Designing a minibinder against a lactococcin 972 family bacteriocin

The target, a lactococcin 972 family bacteriocin from an unclassified Frigoribacterium, or possibly one domain of it: MKILSRFTTGAVALALLATGTTAANAETLSATEGTTVEHGSVAVQPETEATTTSRDGRSLVVESSWTYGTKPRLYSNYFHRSRWHGSSVKTNAGRITQSANTRPGQWSYAYGIATPGRVDFAYYRITS

The starting binder, 63 residues long: SSSEFLLSIIRQLKAMGFTDEQIALFQKKVAKNSSGENTEEEMLKIMQKMFKAMAKEEKKKSS

The predicted pose of the binder on its target:
């Protein structure tokens, strides 16, 4: 009975496919695949935030989204549905924090300490 | 799927430091607007409002 439940649980598939959450291995591989094919940058003005979104034409699904700002911290978060990607921030003083290379359908996150009264920077990158 | 996108936003909200209560409110707003036609763009609009609200609170604190 228990042996059959192990066979019949796509749990083998779920446990192994839940490796999407243990995609730490894939994300580790992603970190080594960080060749940038396309990127964007923005000067983040003090105490501002923005979100830029692209979607497939008639589709109701988001193809990409880039959100960045300074509160509660400096951040650059990037999503792409179909491409590997990443994000990063750079403080006014030049301190850089980068996300790992991120698989399609997940968000990259990059955080820093926003520089009061000064311009900081946010980036996204496409790596596949 | 839109379900996976919603989960991805919830993960982002957690990463940004939103509380479980704030995330539950986000989910309630998404559900309230889901007449079977809720789009991923609408989810992002609700999320953006949350980010703006957080930014206003942080501005009050950091004079």
């Amino acid at each position: 009975m228990k042996i059959l439940s192990r066979f019949t649980t796509g749990a083998v598939a779920l446990a192994l496919l839940a490796t999407g959450t243990t995609a730490a291995n894939a994300e580790t591989l992603s970190a080594t695949e960080g060749t940038t094919v396309e990127h964007g940058s923005v000067a983040v003005q003090p105490e501002t935030e923005a979100t830029t979104t692209s979607r497939d034409g008639r589709s109701l699904v988001v193809e990409s989204s880039w959100t960045y700002g300074t509160k509660p911290r400096l951040y650059s978060n990037y999503f792409h549905r179909s491409r590997w990607h990443g994000s990063s921030v750079k403080t006014n003083a030049g301190r850089i924090t980068q996300s790992a290379n991120t698989r399609p359908g997940q968000w990259s996150y990059a955080y820093g300490i926003a520089t009061p009264g000064r311009v900081d920077f946010a980036y996204y990158r496409i790596t596949s | 799927s839109s379900s996976e996108f919603l989960l991805s936003i919830i993960r982002q909200l957690k990463a940004m430091g939103f509380t479980d209560e704030q995330i539950a409110l986000f989910q309630k707003k998404v559900a309230k607007n889901s007449s079977g036609e809720n789009t991923e763009e609408e989810m992002l609009k609700i999320m953006q409002k949350m980010f703006k609200a957080m930014a206003k609170e942080e501005k009050k604190k950091s004079s």

The site lies mainly on the target's strands and neighbouring loops. Binder helix 1 faces an aromatic patch that includes target Phe79, Trp107, Tyr109 and Tyr111, while helix 3 runs from target Arg55 and Val62 across to Lys71 and Pro72. All structures and outcomes here are computational estimates, and none has been measured. Each design is compared with the parent sequence, the best one so far.

Binder Phe51, in helix 3, rests against target Thr67 and Tyr75. What does Phe51→Met do?

Prediction: The design ranks far worse, and no reliable binding pose emerges. A flexible methionine probably cannot replace the flat ring against this surface.

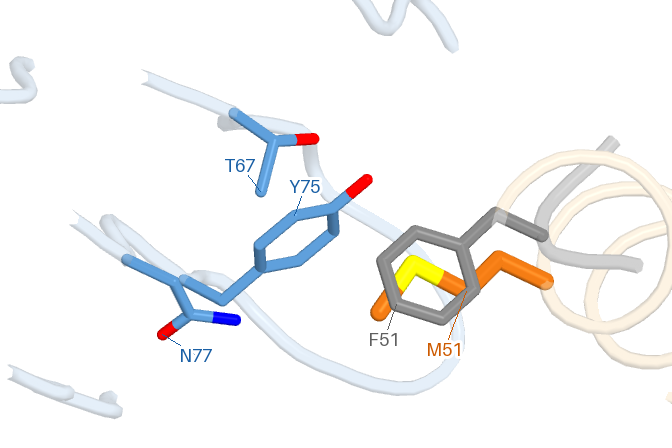
Phe51→Met near target Thr67, Tyr75 and Asn77, with the old side chain gray, the new one orange and target residues blue. Only one of the repeated predictions is pictured each time, with dashes for its possible hydrogen bonds; only those that persist from model to model count as bonds in the text.

Binder Gln48, in helix 3, lies against target Thr51. How does Gln48→His compare?

Prediction: It is a poorer predicted binder. His48 hydrogen bonds to Thr51, but that may not make up for glutamine's packing.

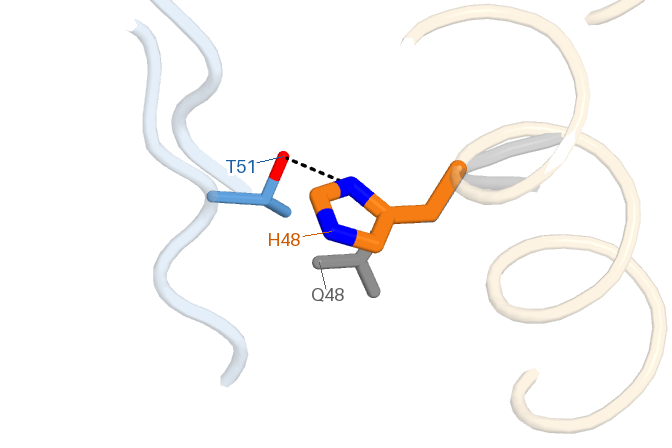
Gln48→His beside target Thr51, with the old binder laid onto the new pose.

In helix 1, binder Gln12 hydrogen bonds to target Asn77 and contacts Trp107 and Tyr109. What follows from Gln12→Phe?

Prediction: The mutation is predicted to be very damaging, leaving the binder's placement uncertain. Phenylalanine cannot make the hydrogen bond and may crowd the target's rings.

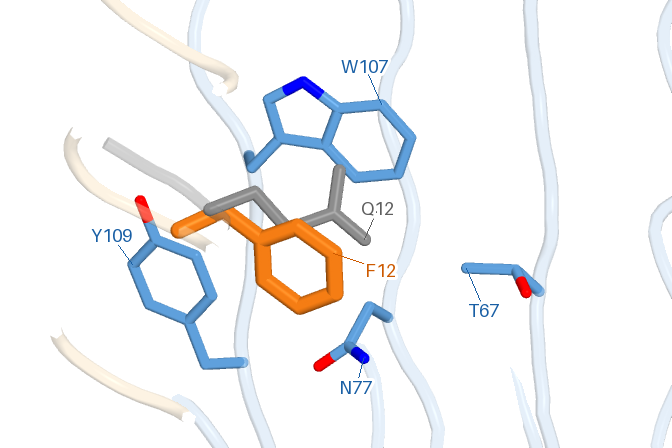
Gln12→Phe among target Asn77, Trp107 and Tyr109.

Binder Ser2 has no consistent partner, Ser8 hydrogen bonds to target Trp107, and Ala15 touches target Tyr109 and makes a backbone hydrogen bond with Tyr111. How do Ser2→Leu, Ser8→Ala and Ala15→His, all in helix 1, fare together?

Prediction: This design is expected to be a much weaker binder. It has no dependable pose. Losing the Ser8 hydroxyl may contribute, but the three effects cannot be separated.

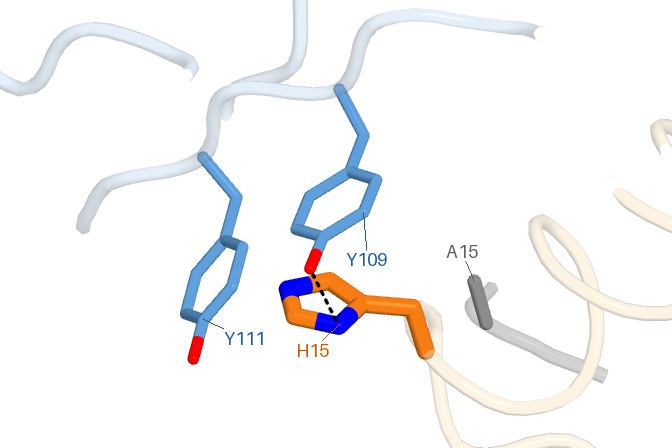
Ala15→His beside target Tyr109 and Tyr111.

Binder Met54, in helix 3, leans on target Pro72. What is the effect of Met54→Ala?

Prediction: It is expected to reduce affinity sharply. No convincing complex forms, perhaps because alanine is too short to reach the nonpolar proline ring.

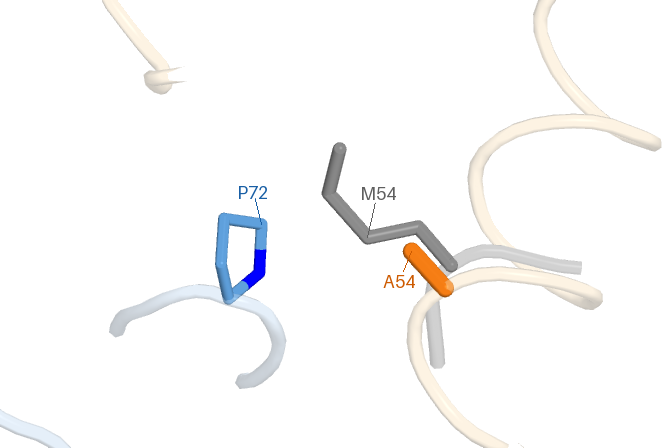
Met54→Ala beside target Pro72.

Binder Ala15 meets target Tyr109 and Tyr111. In helix 3, binder Glu40 contacts target Val61 and Val62, hydrogen bonds to the Val62 backbone and forms a salt bridge with Arg81, while binder Ala55 touches target Lys71. What happens with Ala15→Met, Glu40→Val and Ala55→Ser?

Prediction: The combination ranks worse, and its pose is uncertain. Valine cannot make glutamate's polar bonds, a plausible cost, although the other mutations may share the blame.

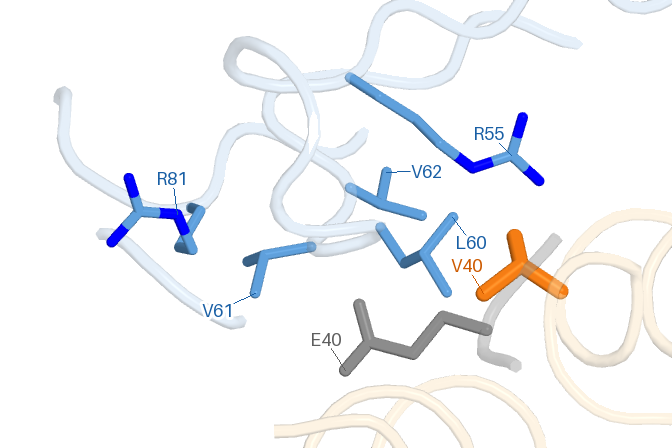
Glu40→Val near target Val61, Val62 and Arg81.

Binder Gln12 meets target Asn77, Trp107 and Tyr109, binder Ala15 meets target Tyr109 and Tyr111, and the binder's terminal Ser63 has no regular contact. How do Gln12→Asn, Ala15→His and Ser63→Gln fare?

Prediction: The design is expected to be a much stronger binder and becomes the parent sequence, carrying all three mutations forward. Asn12 keeps the Asn77 hydrogen bond and both aromatic contacts. His15 keeps alanine's contacts and adds packing and another hydrogen bond with Tyr111, while Gln63 stays free. Elsewhere, binder Met47 reaches target Trp107, and binder Glu40 loses its packing against target Val62. A closer fit of helix 1 to the aromatic patch is a likely reason, but no single mutation can take the credit.

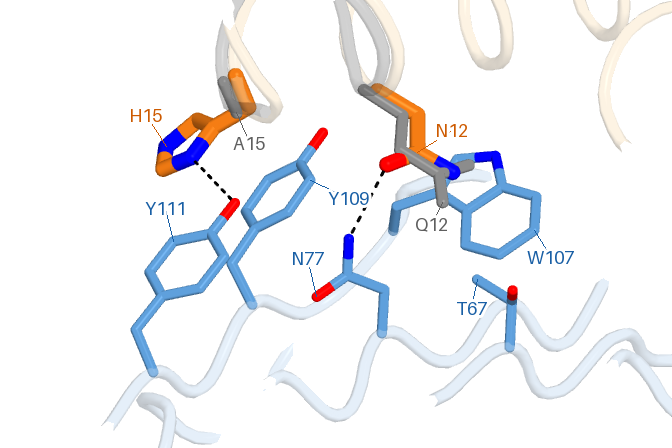
Gln12→Asn and Ala15→His with target Asn77, Trp107, Tyr109 and Tyr111.

Binder Ser8 hydrogen bonds to target Trp107. What does Ser8→Ala do alone?

Prediction: The result is a far poorer predicted binder. Ala8 only grazes target Phe79, Gly105 and Trp107, though binder Glu41 gains contact with target Phe7. Since only a hydroxyl is removed, the lost hydrogen bond is the likely cause.

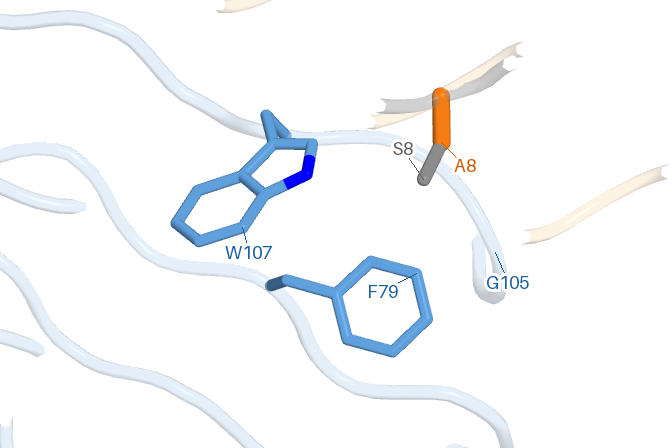
Ser8→Ala near target Phe79, Gly105 and Trp107.

Binder His15 sits against target Tyr109 and Tyr111 and hydrogen bonds to the latter. How does His15→Arg compare?

Prediction: It ranks far worse. Arg15 retains only Tyr109, while binder Arg11 gains a hydrogen bond to target Gln106. A compact ring may suit these tyrosines better than a long, charged chain.

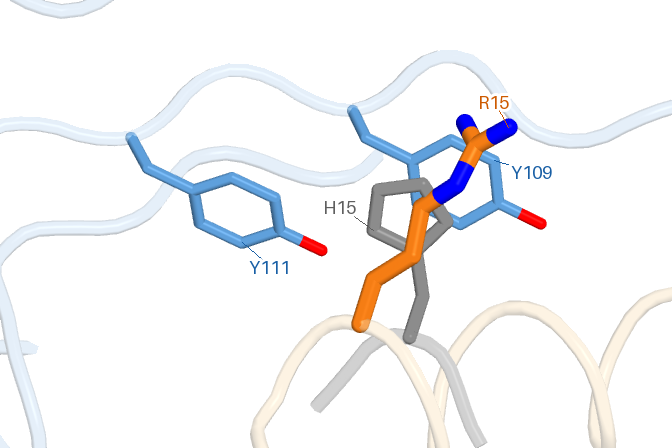
His15→Arg beside target Tyr109 and Tyr111.

Binder Asn12 bonds to target Asn77 beside Trp107 and Tyr109. Binder Ala55 and Ser62 now only brush target Lys71, with Ala55 also near target Glu49. What comes of Asn12→Trp, Ala55→Glu and Ser62→Trp?

Prediction: Together they are predicted to be very damaging, and the binder cannot be placed reliably. Crowding at position 12 would echo the phenylalanine result, but it is not isolated here.

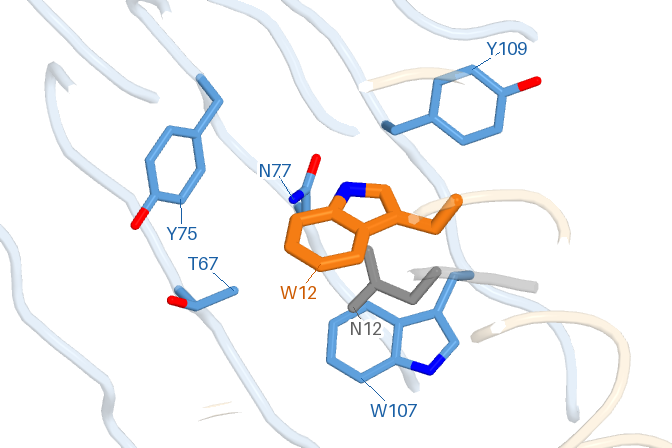
Asn12→Trp among target Tyr75, Asn77, Trp107 and Tyr109.

Binder Glu58, in helix 3, lies against target Lys71 and Pro72. What does Glu58→Leu do?

Prediction: The mutation is expected to reduce affinity. Leu58 keeps both contacts, and binder Arg11 bonds to target Gln106. A negative charge near the lysine may help even without a salt bridge.

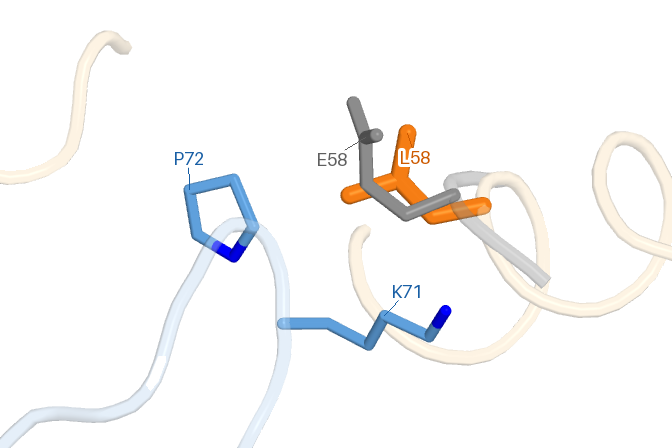
Glu58→Leu beside target Lys71 and Pro72.

Binder Ile9, in helix 1, just reaches target Trp107. How does Ile9→Met fare?

Prediction: This is a much poorer predicted binder. Met9 settles against Trp107, and binder Arg11 again bonds to target Gln106, so the contacts do not explain the loss.

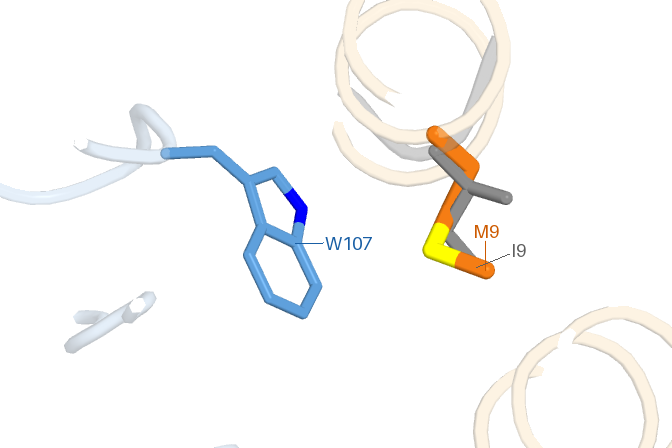
Ile9→Met beside target Trp107.

Binder Met54 still rests on target Pro72. What does Met54→Ala do in the current parent sequence?

Prediction: Again the design ranks far worse. Ala54 has no lasting target contact, and binder Glu58 also loses Pro72, suggesting that methionine holds this end of helix 3 against the loop.

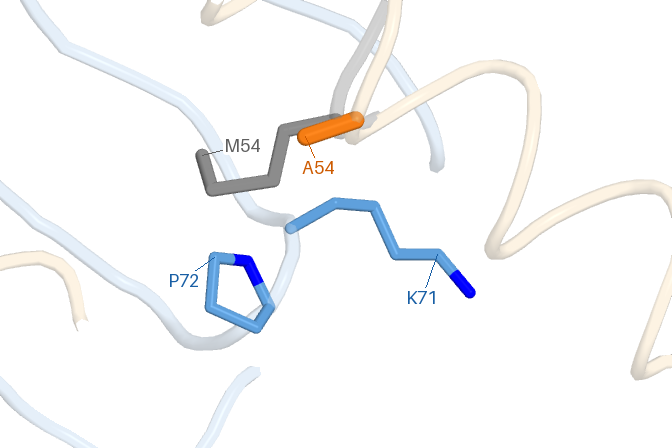
Met54→Ala near target Lys71 and Pro72.

The binder's terminal Ser1 makes glancing contact with target Arg81. What follows from Ser1→Thr?

Prediction: The design is expected to be a weaker binder. Thr1 stays just as peripheral. Binder Asn38 gains a hydrogen bond to target Arg55, binder Glu40 regains packing with target Val62, and binder His15 loses packing with target Tyr111. These mixed shifts offer no clear explanation.

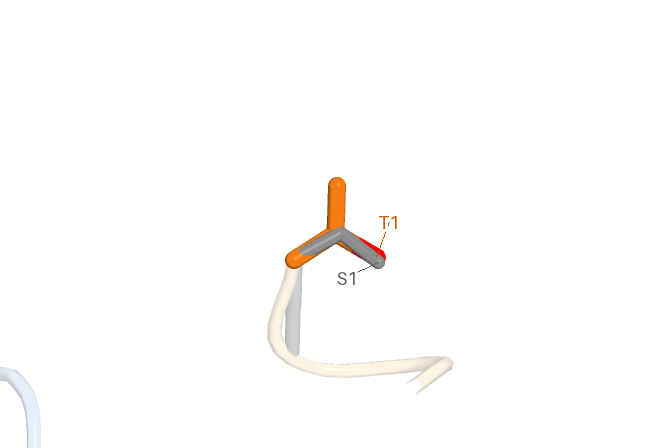
Ser1→Thr, with no target residue close enough to be drawn.

Binder Phe5, in helix 1, contacts target Val62 and Phe79, binder Phe51 contacts target Thr67 and Tyr75, and binder Lys52 contacts target Glu49. How do Phe5→Leu, Phe51→Ile and Lys52→Ile fare?

Prediction: They are expected to reduce affinity greatly, and no trustworthy pose remains. Losing the Phe51 ring may be enough, as with methionine, but a second ring and a positive charge also disappear.

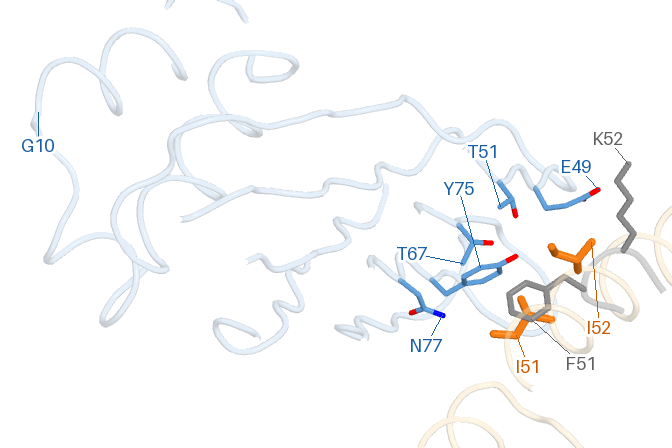
Phe51→Ile and Lys52→Ile near target Glu49, Thr67 and Tyr75.

Binder Asn12 meets target Asn77, Trp107 and Tyr109, binder Phe51 meets target Thr67 and Tyr75, and binder Glu58 meets target Lys71 and Pro72. What happens with Asn12→Trp, Phe51→Tyr and Glu58→Met?

Prediction: The set ranks far worse, with the pose unresolved. Bulk at position 12 is again a suspect, so this says little about tyrosine at 51 alone.

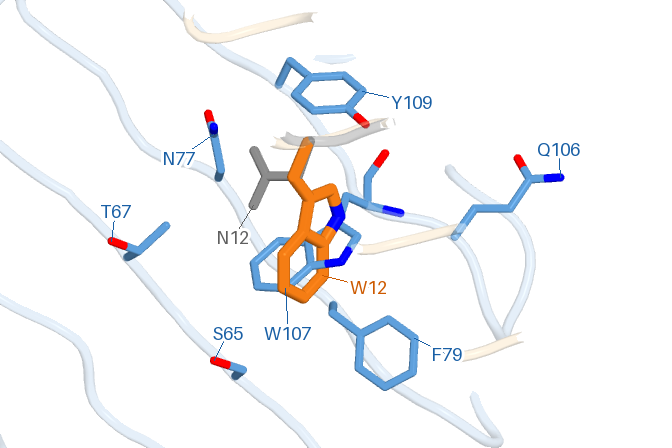
Asn12→Trp near target Asn77, Trp107 and Tyr109, with the variant laid onto the earlier design's pose.

Binder Arg11, in helix 1, skims target Tyr109. What does Arg11→Gln do?

Prediction: It is predicted to be advantageous, and Gln11 joins the parent sequence. Glutamine touches Tyr109 just as lightly, so direct contacts do not explain the gain. A shorter, neutral side chain may sit more easily at the interface edge.

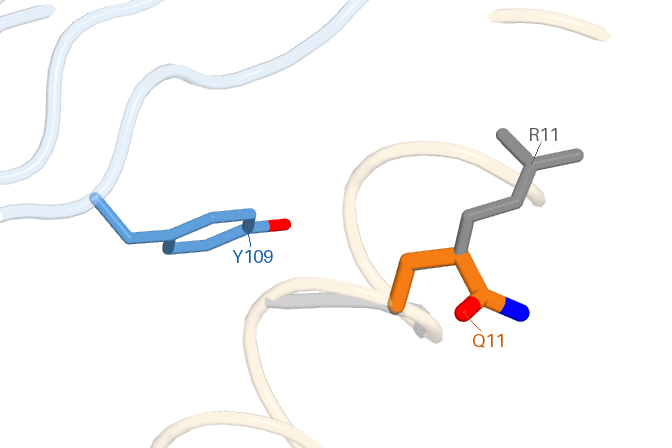
Arg11→Gln beside target Tyr109, with the old binder laid onto the new pose.

Binder Ser8 now makes both backbone and side-chain hydrogen bonds with target Trp107. How does Ser8→Ala fare here?

Prediction: It ranks worse. Ala8 only brushes target Phe79, Gly105, Trp107 and Tyr109, and binder Lys52 loses target Glu49. The penalty is smaller than before but again points to the hydroxyl.

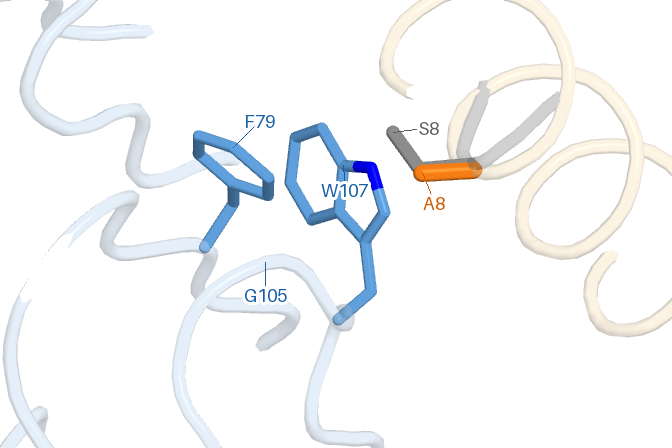
Ser8→Ala beside target Phe79, Gly105 and Trp107.

Binder Glu41, in helix 3, lies along target Arg55 and forms a salt bridge with it. What is the effect of Glu41→Leu?

Prediction: The mutation is predicted to be tolerated, ranking about the same, and is not carried forward. Leu41 still lies against Arg55, suggesting that nonpolar contact can stand in for this salt bridge.

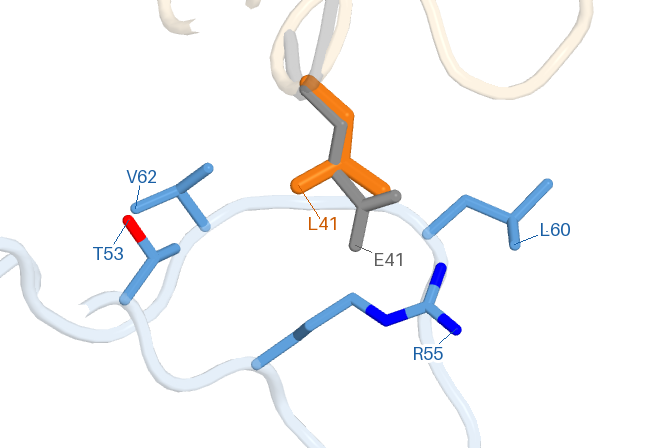
Glu41→Leu near target Thr53, Arg55, Leu60 and Val62.

The best design overall carries Arg11→Gln, Gln12→Asn, Ala15→His and Ser63→Gln. It is a far better predicted binder than the start, with a confidently modelled interface.

Its sequence: SSSEFLLSIIQNLKHMGFTDEQIALFQKKVAKNSSGENTEEEMLKIMQKMFKAMAKEEKKKSQ

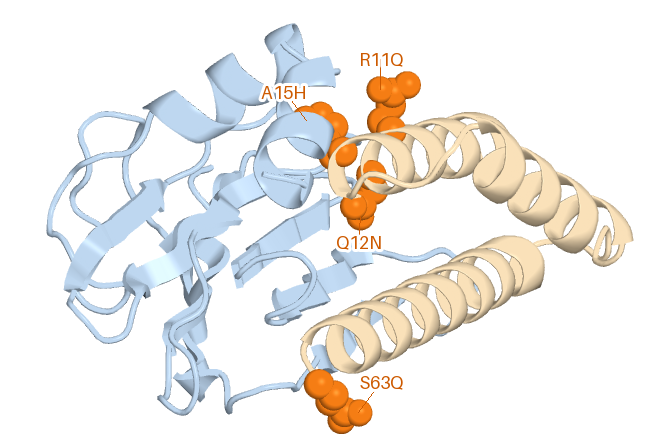
The whole final complex, with the target pale blue, the binder pale orange and side chains that differ from the start as orange spheres.

On binder helix 1, the predictions favor compact polar side chains facing the aromatic patch: serine at 8 to bond with target Trp107, asparagine at 12 to bond with target Asn77, and histidine at 15 against target Tyr109. The benefit of Asn12 is never isolated, and the contacts between His15 and target Tyr111 are absent from the final model. Nearby in the binder, isoleucine is preferred to methionine at 9, and glutamine to arginine at 11.

On binder helix 3, they favor phenylalanine at 51 against target Thr67 and Tyr75, methionine at 54 on target Pro72, glutamine at 48 on target Thr51, and glutamate at 58 beside target Lys71. Binder Phe5, Met16, Glu40, Leu44 and Lys52 also line the interface, though none is tested alone, and position 41 accepts leucine in place of glutamate. The predictions argue against large aromatics at binder position 12, arginine at 15, trimming 8 or 54 to alanine, and giving up the ring at 51.